# Editing an antibody Fv against a DUF2283 domain-containing protein

The target is a DUF2283 domain-containing protein from Methanomassiliicoccales: MDIVEGIVKKRLEALRSRGDGSSYEDDHMETECGTRGLIRITDRQGEVVGLEFIEPEDLWFDPDAVEEYAETLEDGISVTVIVPDEERLRAEATLREEVGREVKVLSYSEIGKLS

Starting Fv, with heavy (HC) and light (LC) chains each numbered sequentially: VH: EVQLVQSGAEVKKPGESLKISCKGSGYTFTKYAIGWVRQMPGKGLEWMGIILPRYSYTRYSPSFQGQVTISADKSISTAYLQWSSLKASDTAMYYCARMKVTILSGRPDIWGQGTMVTVSS VL: DIQMTQSPSTLSASVGDRVTITCRASQSISNFLAWYQQRPGKAPKLLIYKSSTLHSGVPSRFSGSGSGTEFTLTISSLQPDDFATYYCQHMDFFRRPITFGQGTKVEIK

This is the structural model for those sequences.
């Protein structure tokens, strides 16, 4: 099992435990760095309100990934970037600078945190 | 000028293989996905699938999964659509189209001129 | 998969007419819908995306509206260049294939 696939499953369990009427779907994208995990959050009205990116290794640093995070926020969709534990501090500092303070960063061990 | 230029028209027999191409220019090829669309004579548009050339990531429409292969060579900014064994029902116009990389915004904005593929026995 | 159904299939109109084309999705797609124009013998051309946003260079007589499952394309005053086939397309390919409506042909009356 790909580690990212396992992280996605555990994160979905945590998000669904909210019981807030949102729906959660997952997807994945294979890359040269491994499989990238994606979670889409849709509210009760059917509007997409959030995306969570579960990034393998240092893919969060890729300029195209950084641009995608920023464009998602510009569309009014919240962004959470989930990275390996060893990337946590560097990713948060870098993405807050490059994308903005609205981006949320979690590590793989933090996926139980819901805000 | 942003352009997608497709390979020329093809006349083939059933059972033959075929690989048609779509070359992008005037933009950074790896920043965009390339999608393929079929239009059978006198019919509407049918989505076949996409490739994100940077990652070689492909996603197919269910009716085309296993029927064609989508690929790209990013060193020459070219995407491909390939059949291992053509059928008469593959006779159609095939368009390539550029799309943004973001997974929520799948809209072709620049289209190739089309490649007519005729398969007859 | 999301089915997109357009109505009408064919529409006859005169220059200057107001034309409305409807697109229905089999399930909610929020505002993730695009409209295309295809003139005979030409590749399709993007008109509108995210239901109501005009693509760059598209004349203001084109407008789009709708959300959820029901969407419309309106041409406020039909021009000679507008006799073409129009397609809707859902833009959302998260876990699902992109699909087009079957098309609406706008013909001269």
């Amino acid at each position: 099992m790909d580690i990212v696939e396992g992280i996605v499953k555990k994160r979905l369990e945590a998000l669904r435990s909210r019981g807030d009427g949102s729906s959660y779907e997952d997807d994945h994208m294979e890359t040269e760095c491994g499989t990238r995990g994606l979670i889409r959050i849709t509210d009760r009205q059917g509007e997409v309100v959030g995306l969570e990116f579960i990034e393998p290794e240092d893919l969060w640093f890729d300029p195209d990934a950084v641009e995608e995070y920023a464009e998602t926020l510009e569309d009014g969709i919240s962004v959470t970037v989930i990275v390996p534990d060893e990337e946590r501090l560097r990713a948060e500092a870098t993405l807050r600078e490059e994308v903005g303070r609205e981006v949320k960063v979690l590590s793989y061990s933090e996926i139980g945190k819901l805000s | 000028e942003v352009q997608l230029v497709q390979s020329g028209a093809e006349v083939k027999k059933p059972g033959e293989s075929l690989k048609i191409s779509c070359k992008g220019s005037g933009y950074t090829f790896t920043k965009y996905a390339i999608g393929w669309v079929r239009q059978m004579p006198g019919k509407g548009l049918e989505w076949m699938g996409i490739i994100l050339p940077r990652y070689s990531y492909t996603r197919y429409s269910p009716s085309f999964q296993g029927q064609v292969t989508i690929s790209a060579d990013k060193s020459i900014s070219t995407a491909y659509l390939q059949w291992s064994s053509l059928k008469a029902s593959d006779t159609a116009m095939y368009y390539c189209a550029r799309m943004k990389v973001t997974i929520l915004s799948g809209r072709p904005d620049i289209w190739g001129q089309g490649t007519m593929v005729t398969v007859s026995s | 998969d999301i089915q997109m159904t357009q109505s009408p299939s064919t529409l006859s109109a005169s220059v200057g007419d107001r034309v409305t084309i409807t697109c229905r999705a089999s399930q909610s797609i929020s505002n993730f819908l695009a409209w295309y124009q295809q003139r005979p013998g030409k590749a399709p051309k993007l008109l509108i995306y995210k239901s109501s946003t005009l693509h760059s260079g598209v004349p203001s007589r084109f407008s789009g509206s709708g959300s959820g499952t029901e969407f419309t394309l309106t041409i406020s005053s039909l021009q000679p260049d507008d006799f073409a086939t129009y397609y809707c397309q859902h833009m959302d390919f998260f876990r699902r294939p992109i699909t087009f409506g079957q098309g609406t042909k706008v013909e001269i009356k």

All structures and binding outcomes here are computational predictions, not measurements.

## Round 1: LC Phe94Leu + LC Arg95His

LC Phe94Leu + LC Arg95His, in CDR-L3, was computed to be unfavorable relative to the starting design. LC Phe94 had lain against target strand residues Glu25, Asp26, Asp27, Leu38, Ile39 and Arg40, whereas leucine reached only Glu25 and Asp27. LC Arg95 had hydrogen-bonded to target Asp26 and Asp27, but histidine made no lasting contact. Either loss could have mattered.

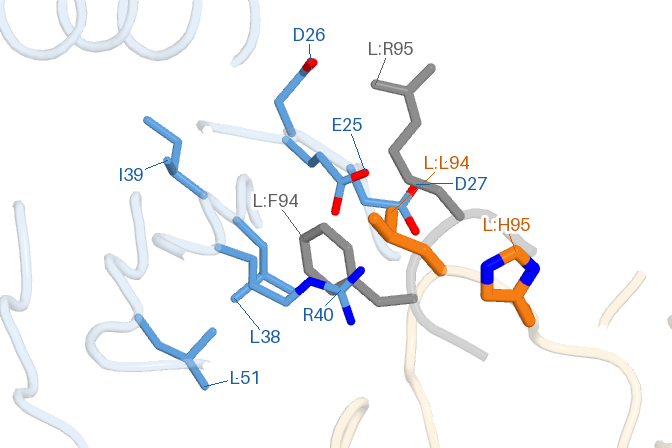
LC Phe94Leu + LC Arg95His near target Glu25–Asp27 and Leu38–Arg40, with old side chains gray, new ones orange and target residues blue. These views use one predicted model apiece and draw its polar contacts as dashes; the text goes by what most predictions agree on, which may be fewer bonds.

## Round 2: LC Phe94Tyr

LC Phe94Tyr alone was computed to be strongly unfavorable. The variant could not be placed reliably on the target, so its contacts were unknown. Tyrosine adds only a hydroxyl, which may have been hard to accommodate where the ring met the target's strands.

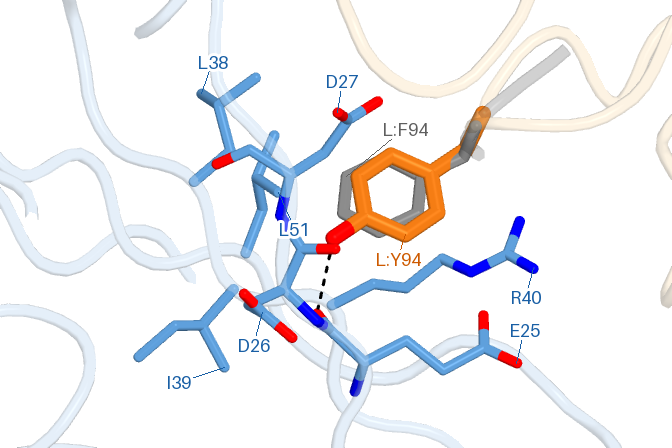
LC Phe94Tyr with target Glu25–Asp27, Leu38–Arg40 and Leu51.

## Round 3: HC Leu52Tyr + HC Thr102Arg

The computed effect of HC Leu52Tyr + HC Thr102Arg was favorable, and the pair was carried forward. In CDR-H3, HC Thr102 had simply rested against Glu68 on a target helix. Arginine kept that contact and added salt bridges to Glu67 and Glu71, while HC Lys31 lost its bridge to Glu67. In CDR-H2, HC Tyr52 gave up leucine's contact with target Met29. A long cation among glutamates was the likelier source of the gain, though the edits were not separated.

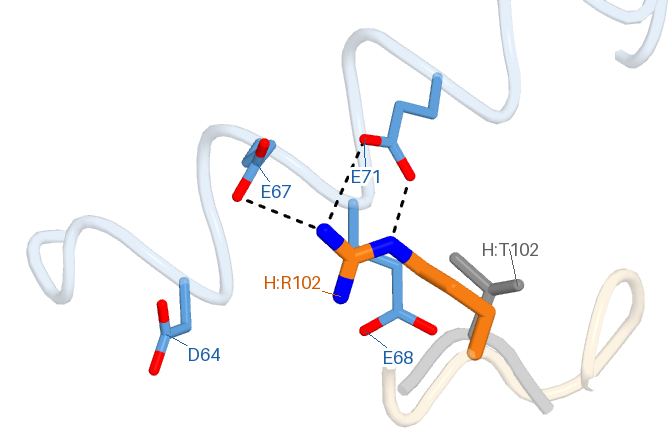
HC Thr102Arg with target Asp64, Glu67, Glu68 and Glu71.

## Round 4: HC Tyr57Leu + LC Phe94Leu

Against the new best design, HC Tyr57Leu + LC Phe94Leu was computed to be highly unfavorable. HC Tyr57, in CDR-H2, had leaned on target Glu30, and leucine found no stable partner. LC Leu94 retained only target Asp27 and Arg40, and neighboring LC Arg95 lost its backbone hydrogen bond to Asp27. Both edits removed broad, flat rings, which probably covered the surface better than branched side chains.

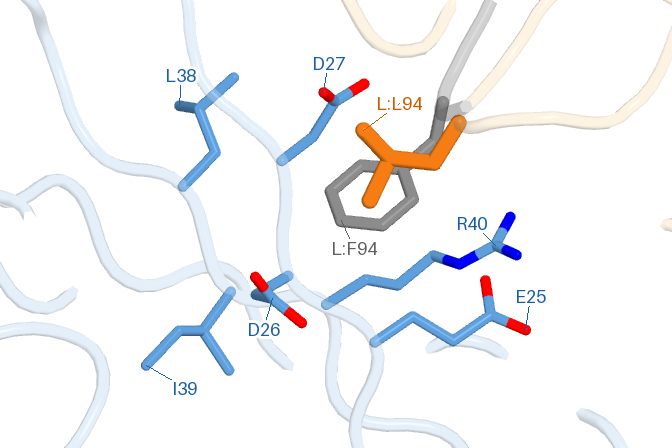
LC Phe94Leu with target Glu25–Asp27 and Leu38–Arg40.

## Round 5: LC Met91Asp

LC Met91Asp, in CDR-L3, was computed to be unfavorable. Neither residue consistently touched the target, so direct contacts did not explain the result. LC Arg95 lost a salt bridge to target Asp26, hinting that the new carboxylate disturbed the loop, although HC Ile103 gained contact with target Glu68.

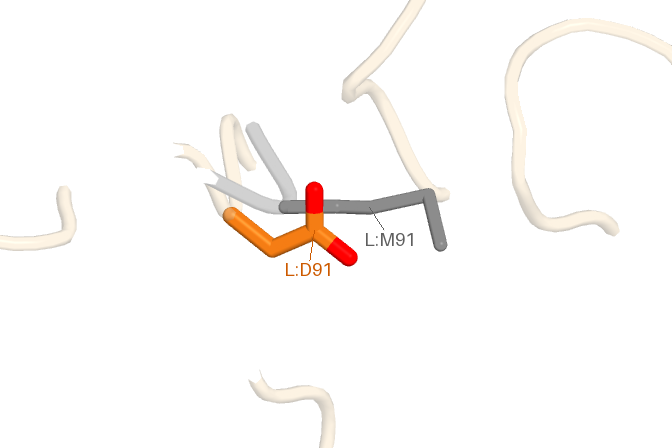
LC Met91Asp, with no target residue close enough to draw.

## Round 6: HC Tyr55Phe + LC Ser30Gly

HC Tyr55Phe + LC Ser30Gly was computed to be roughly neutral and was not kept. In CDR-H2, HC Phe55 preserved tyrosine's packing against target Thr31 and extended it to Glu32. In CDR-L1, LC Ser30 had hydrogen-bonded to target Glu47 and the Val48 backbone, whereas glycine only grazed Glu47. Either both hydroxyls were dispensable, or a gain offset a loss.

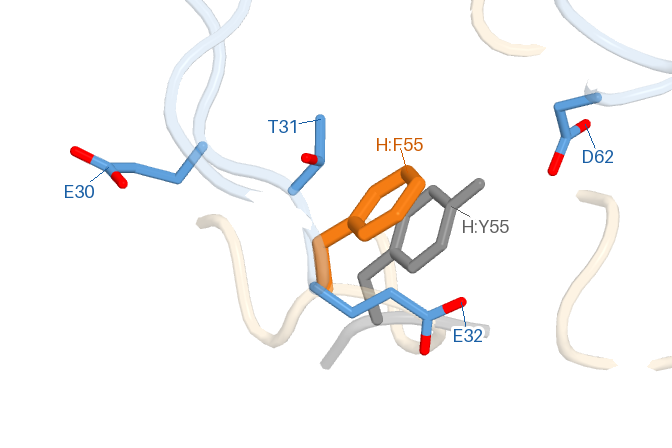
HC Tyr55Phe with target Glu30, Thr31, Glu32 and Asp62.

## Round 7: HC Leu104Arg + LC Phe94Ala

For HC Leu104Arg + LC Phe94Ala, the computed effect was strongly unfavorable, and no dependable binding arrangement emerged. HC Leu104, in CDR-H3, had packed against target Leu51, a nonpolar partner poorly suited to a charge. Alanine, meanwhile, removed the LC Phe94 ring. Either change could plausibly have undermined packing on the target's strands.

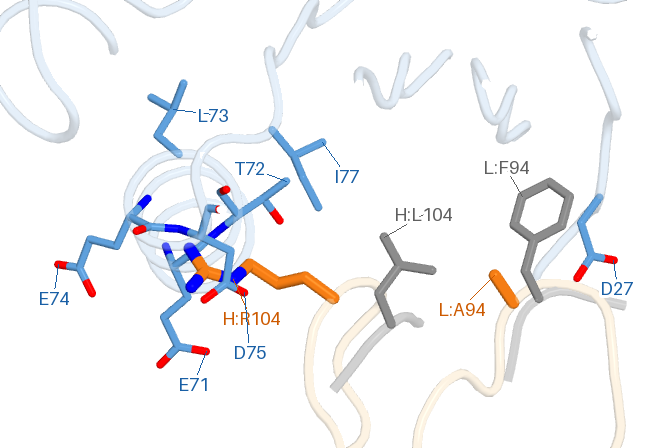
LC Phe94Ala + HC Leu104Arg, overlaid on the earlier design's pose, with target Asp27, Glu71–Asp75 and Ile77.

## Round 8: HC Arg54His + HC Tyr57Phe

HC Arg54His + HC Tyr57Phe, both in CDR-H2, was computed to be favorable and gave the best design so far. HC His54 replaced arginine's salt bridges to target Asp62 and Asp64 with a hydrogen bond to Asp62. The ring at HC 57 shifted from target Glu30 to Met29, a natural partner for nonpolar phenylalanine. Elsewhere, HC Arg107 and LC Lys50 gained salt bridges to target Glu71, and LC Ser28 hydrogen-bonded to Glu47. The whole Fv may have settled more snugly, but neither edit could be credited alone.

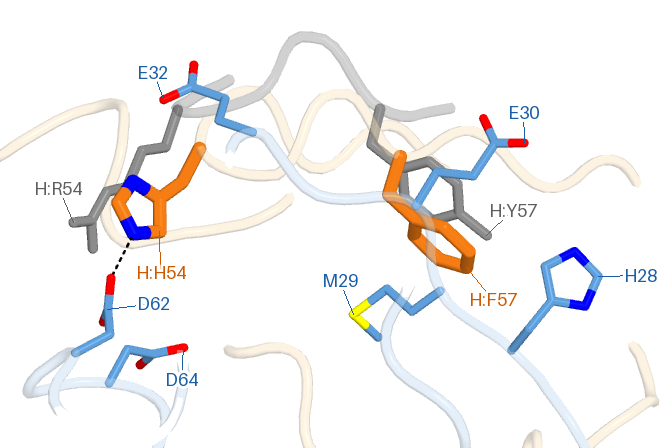
HC Arg54His + HC Tyr57Phe with target His28–Glu30, Glu32, Asp62 and Asp64.

## Round 9: HC Arg59Gly + HC Lys100Asp

HC Arg59Gly + HC Lys100Asp was computed to be very unfavorable, leaving the binder's position uncertain. In CDR-H2, HC Arg59 had formed a salt bridge with target Asp27 and a hydrogen bond to the His28 backbone. In CDR-H3, HC Lys100 had paired with target Asp64 and Glu67. Removing one positive charge and reversing another presumably spoiled the match to these acidic patches.

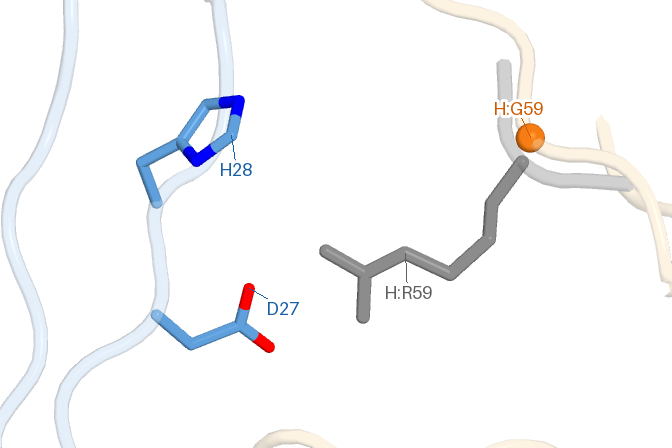
HC Arg59Gly, overlaid on the earlier design's pose, with target Asp27 and His28.

## Round 10: HC Arg102Glu

HC Arg102Glu had a large unfavorable computed effect. Arginine had stretched along the target helix, forming salt bridges with Asp64, Glu67 and Glu71. Glutamate lost these and sat near the like-charged target Asp75. New contacts elsewhere, including a bridge from HC Lys31 to target Asp64, did not compensate. This single edit supported the inference that HC 102 should be positive.

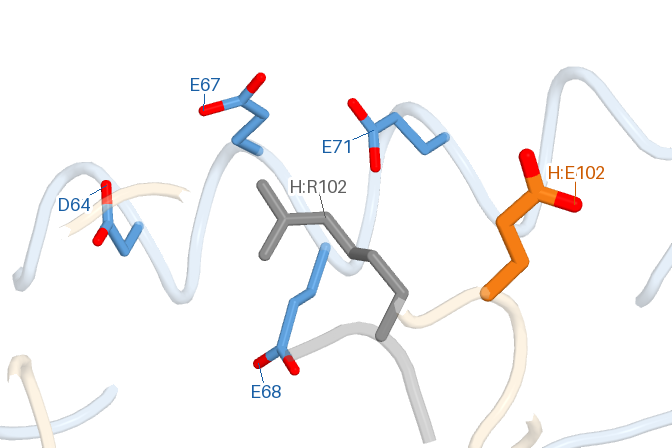
HC Arg102Glu with target Asp64, Glu67, Glu68 and Glu71.

## Round 11: LC Phe94Ser

LC Phe94Ser was computed to be strongly unfavorable. Phenylalanine's footprint, which by then included target Leu51, shrank to a glancing contact with Asp27. HC Tyr52, His54 and Tyr55 also lost their respective contacts with target Asp64, Asp62 and Leu59, suggesting that the ring helped position the entire Fv.

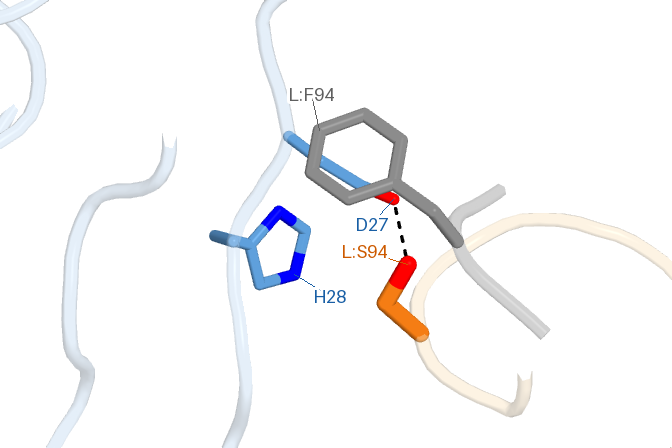
LC Phe94Ser with target Asp27 and His28, the old binder overlaid on the new pose.

## Round 12: HC His54Lys + LC Phe94Tyr

The combination HC His54Lys + LC Phe94Tyr was computed to be unfavorable. Lysine restored salt bridges to target Asp62 and Asp64. LC Tyr94, however, lay against target Asp27, Met29 and Leu38, away from Ile39, Arg40 and Leu51. HC Arg107 and LC Lys50 also lost their bridges to target Glu71. Given round 2, tyrosine was the likelier cause, although the penalty here was milder.

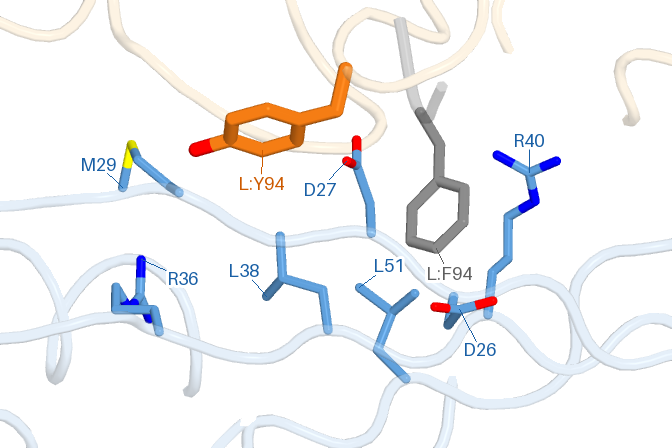
LC Phe94Tyr with target Asp26, Asp27, Met29, Arg36, Leu38, Arg40 and Leu51.

## Round 13: HC Phe57His

Computation found HC Phe57His unfavorable. The smaller, more polar ring left target Met29 for Glu30. Its neighbors rearranged too: HC His54 and Tyr55 made new contacts with target Glu32, while the hydrogen bonds from HC Tyr52 to target Asp64 and HC His54 to Asp62 disappeared. A large nonpolar ring on Met29 seemed to hold CDR-H2 in a better position.

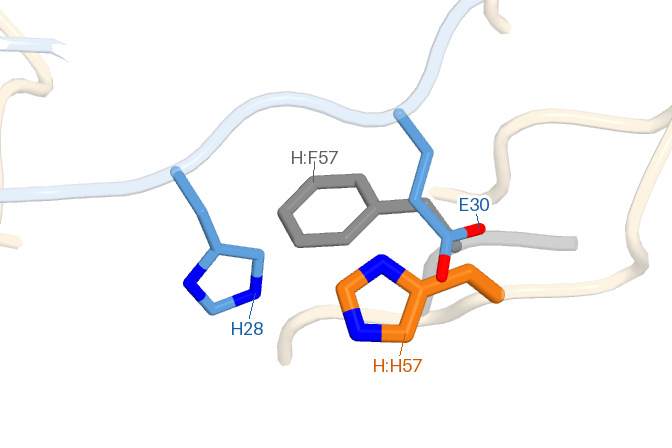
HC Phe57His with target His28 and Glu30, the old binder overlaid on the new pose.

## Round 14: LC Phe93Asn + LC Arg96Tyr

LC Phe93Asn + LC Arg96Tyr, in CDR-L3, was computed to be unfavorable. Both residues at LC 93 only brushed target Asp27. LC Tyr96 removed arginine's apparent repulsion with target Arg40 but made no stable contact. These local changes did not explain the outcome, although more distant losses, including the hydrogen bond from HC Arg59 to target His28, may have contributed.

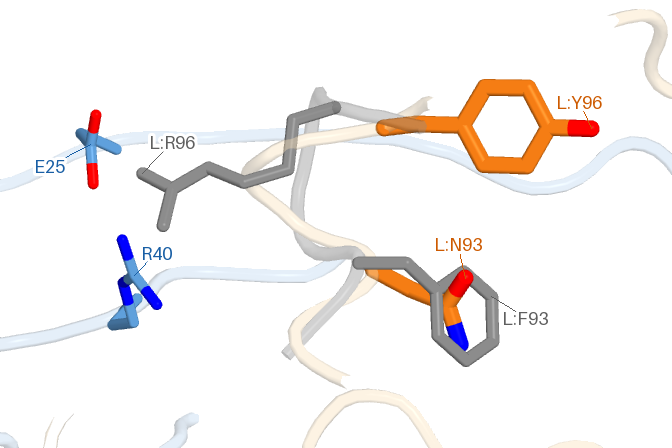
LC Phe93Asn + LC Arg96Tyr with target Glu25 and Arg40.

## Round 15: HC Gly106Leu

HC Gly106Leu, in CDR-H3, was computed to be favorable and was carried forward. Neither residue held a contact with the target, and the only gain was LC Arg95 packing against target Glu25. Replacing flexible glycine may have steadied the loop, but the contacts did not establish a cause.

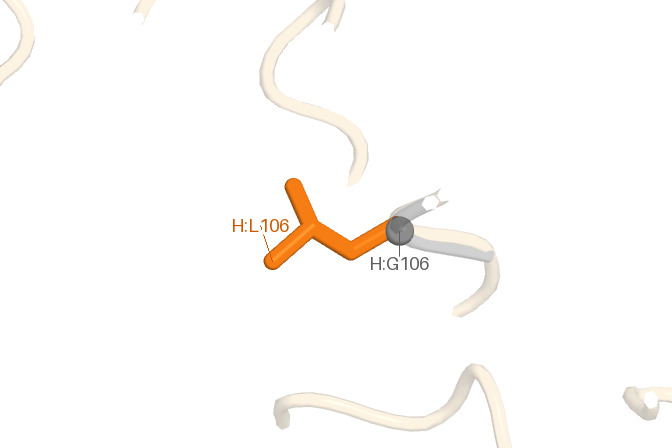
HC Gly106Leu, with no target residue close enough to draw.

## Round 16: HC Tyr55Arg + LC Arg95Met

Compared with the best design so far, HC Tyr55Arg + LC Arg95Met was computed to be highly unfavorable. HC Tyr55 had packed against target Met29, Thr31 and Leu59, with a backbone hydrogen bond to Glu32. Arginine traded these for a salt bridge to Glu30 and a hydrogen bond to the Thr31 backbone. LC Met95 lost arginine's polar network with target Asp26 and Asp27 and merely skimmed Arg40. The new salt bridge apparently could not repay the combined losses.

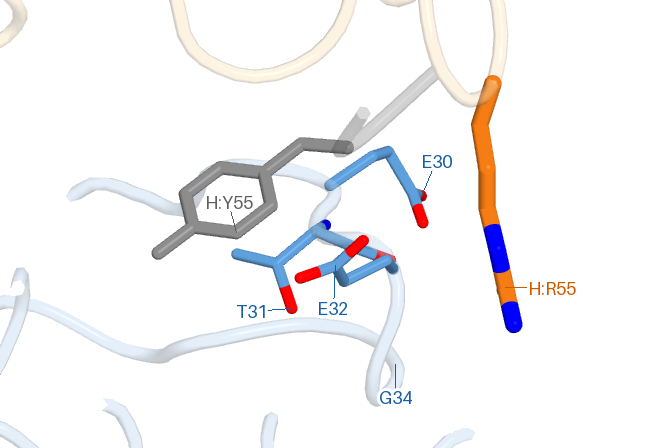
HC Tyr55Arg with target Glu30–Glu32 and Gly34, the old binder overlaid on the new pose.

## Round 17: HC Tyr55Val + LC Lys50Arg

A strongly unfavorable effect was computed for HC Tyr55Val + LC Lys50Arg. In CDR-L2, LC Arg50 preserved lysine's salt bridges to target Glu71 and Asp75. HC Val55 touched only target Glu30, abandoning Met29, Thr31 and Leu59, and HC Tyr52 and His54 lost their hydrogen bonds. Loss of the ring was the more plausible cause, consistent with phenylalanine being tolerated in round 6.

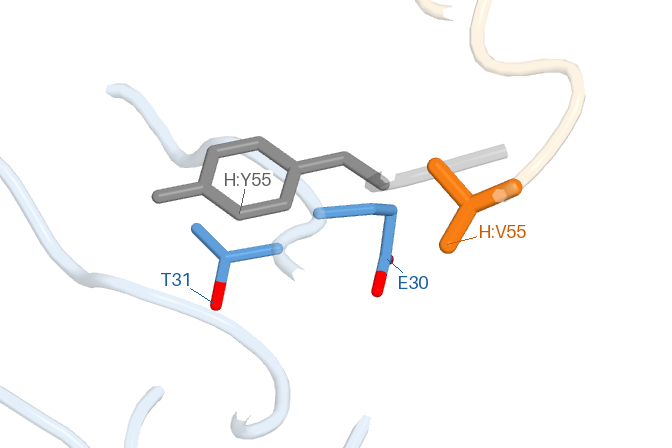
HC Tyr55Val with target Glu30 and Thr31, the old binder overlaid on the new pose.

## What the target wants from a binder

The best design overall came from round 15. It carried HC Leu52Tyr + Arg54His + Tyr57Phe + Thr102Arg + Gly106Leu with an unchanged LC, and was computed, with a confidently modelled interface, to be far more favorable than the start.

Final sequence: VH: EVQLVQSGAEVKKPGESLKISCKGSGYTFTKYAIGWVRQMPGKGLEWMGIIYPHYSFTRYSPSFQGQVTISADKSISTAYLQWSSLKASDTAMYYCARMKVRILSLRPDIWGQGTMVTVSS VL: DIQMTQSPSTLSASVGDRVTITCRASQSISNFLAWYQQRPGKAPKLLIYKSSTLHSGVPSRFSGSGSGTEFTLTISSLQPDDFATYYCQHMDFFRRPITFGQGTKVEIK

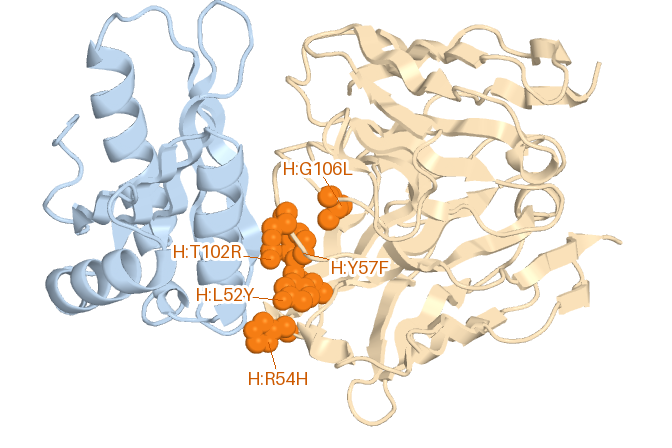
The final complex, with the target pale blue, the binder pale orange and side chains differing from the start as orange spheres.

The predictions favored aromatic and nonpolar packing on the target's strands. LC 94 preferred phenylalanine, spanning target Glu25–Asp27, Leu38–Arg40 and Leu51, and every variant replacing it fared worse. HC 57 suited phenylalanine against target Met29, and HC 55 appeared to need an aromatic ring near Thr31. HC Ile103 and Leu104 covered target Leu51, while leucine at HC 106 helped without direct contact.

Around this packing, the predictions favored positive side chains facing target carboxylates, most clearly HC Arg102 along Asp64, Glu67 and Glu71. HC Lys100 served the same helix, HC Arg59 and LC Arg95 engaged the Asp26–Asp27 stretch, and LC Lys50 reached Glu71 and Asp75, though none of these was tested alone.

The changes to avoid were acidic residues at HC 102 or LC 91, smaller or more polar replacements for the key phenylalanines, and salt bridges gained at the expense of packing. Even on this acidic target, more positive charge was not always predicted to help: the best design used histidine at HC 54.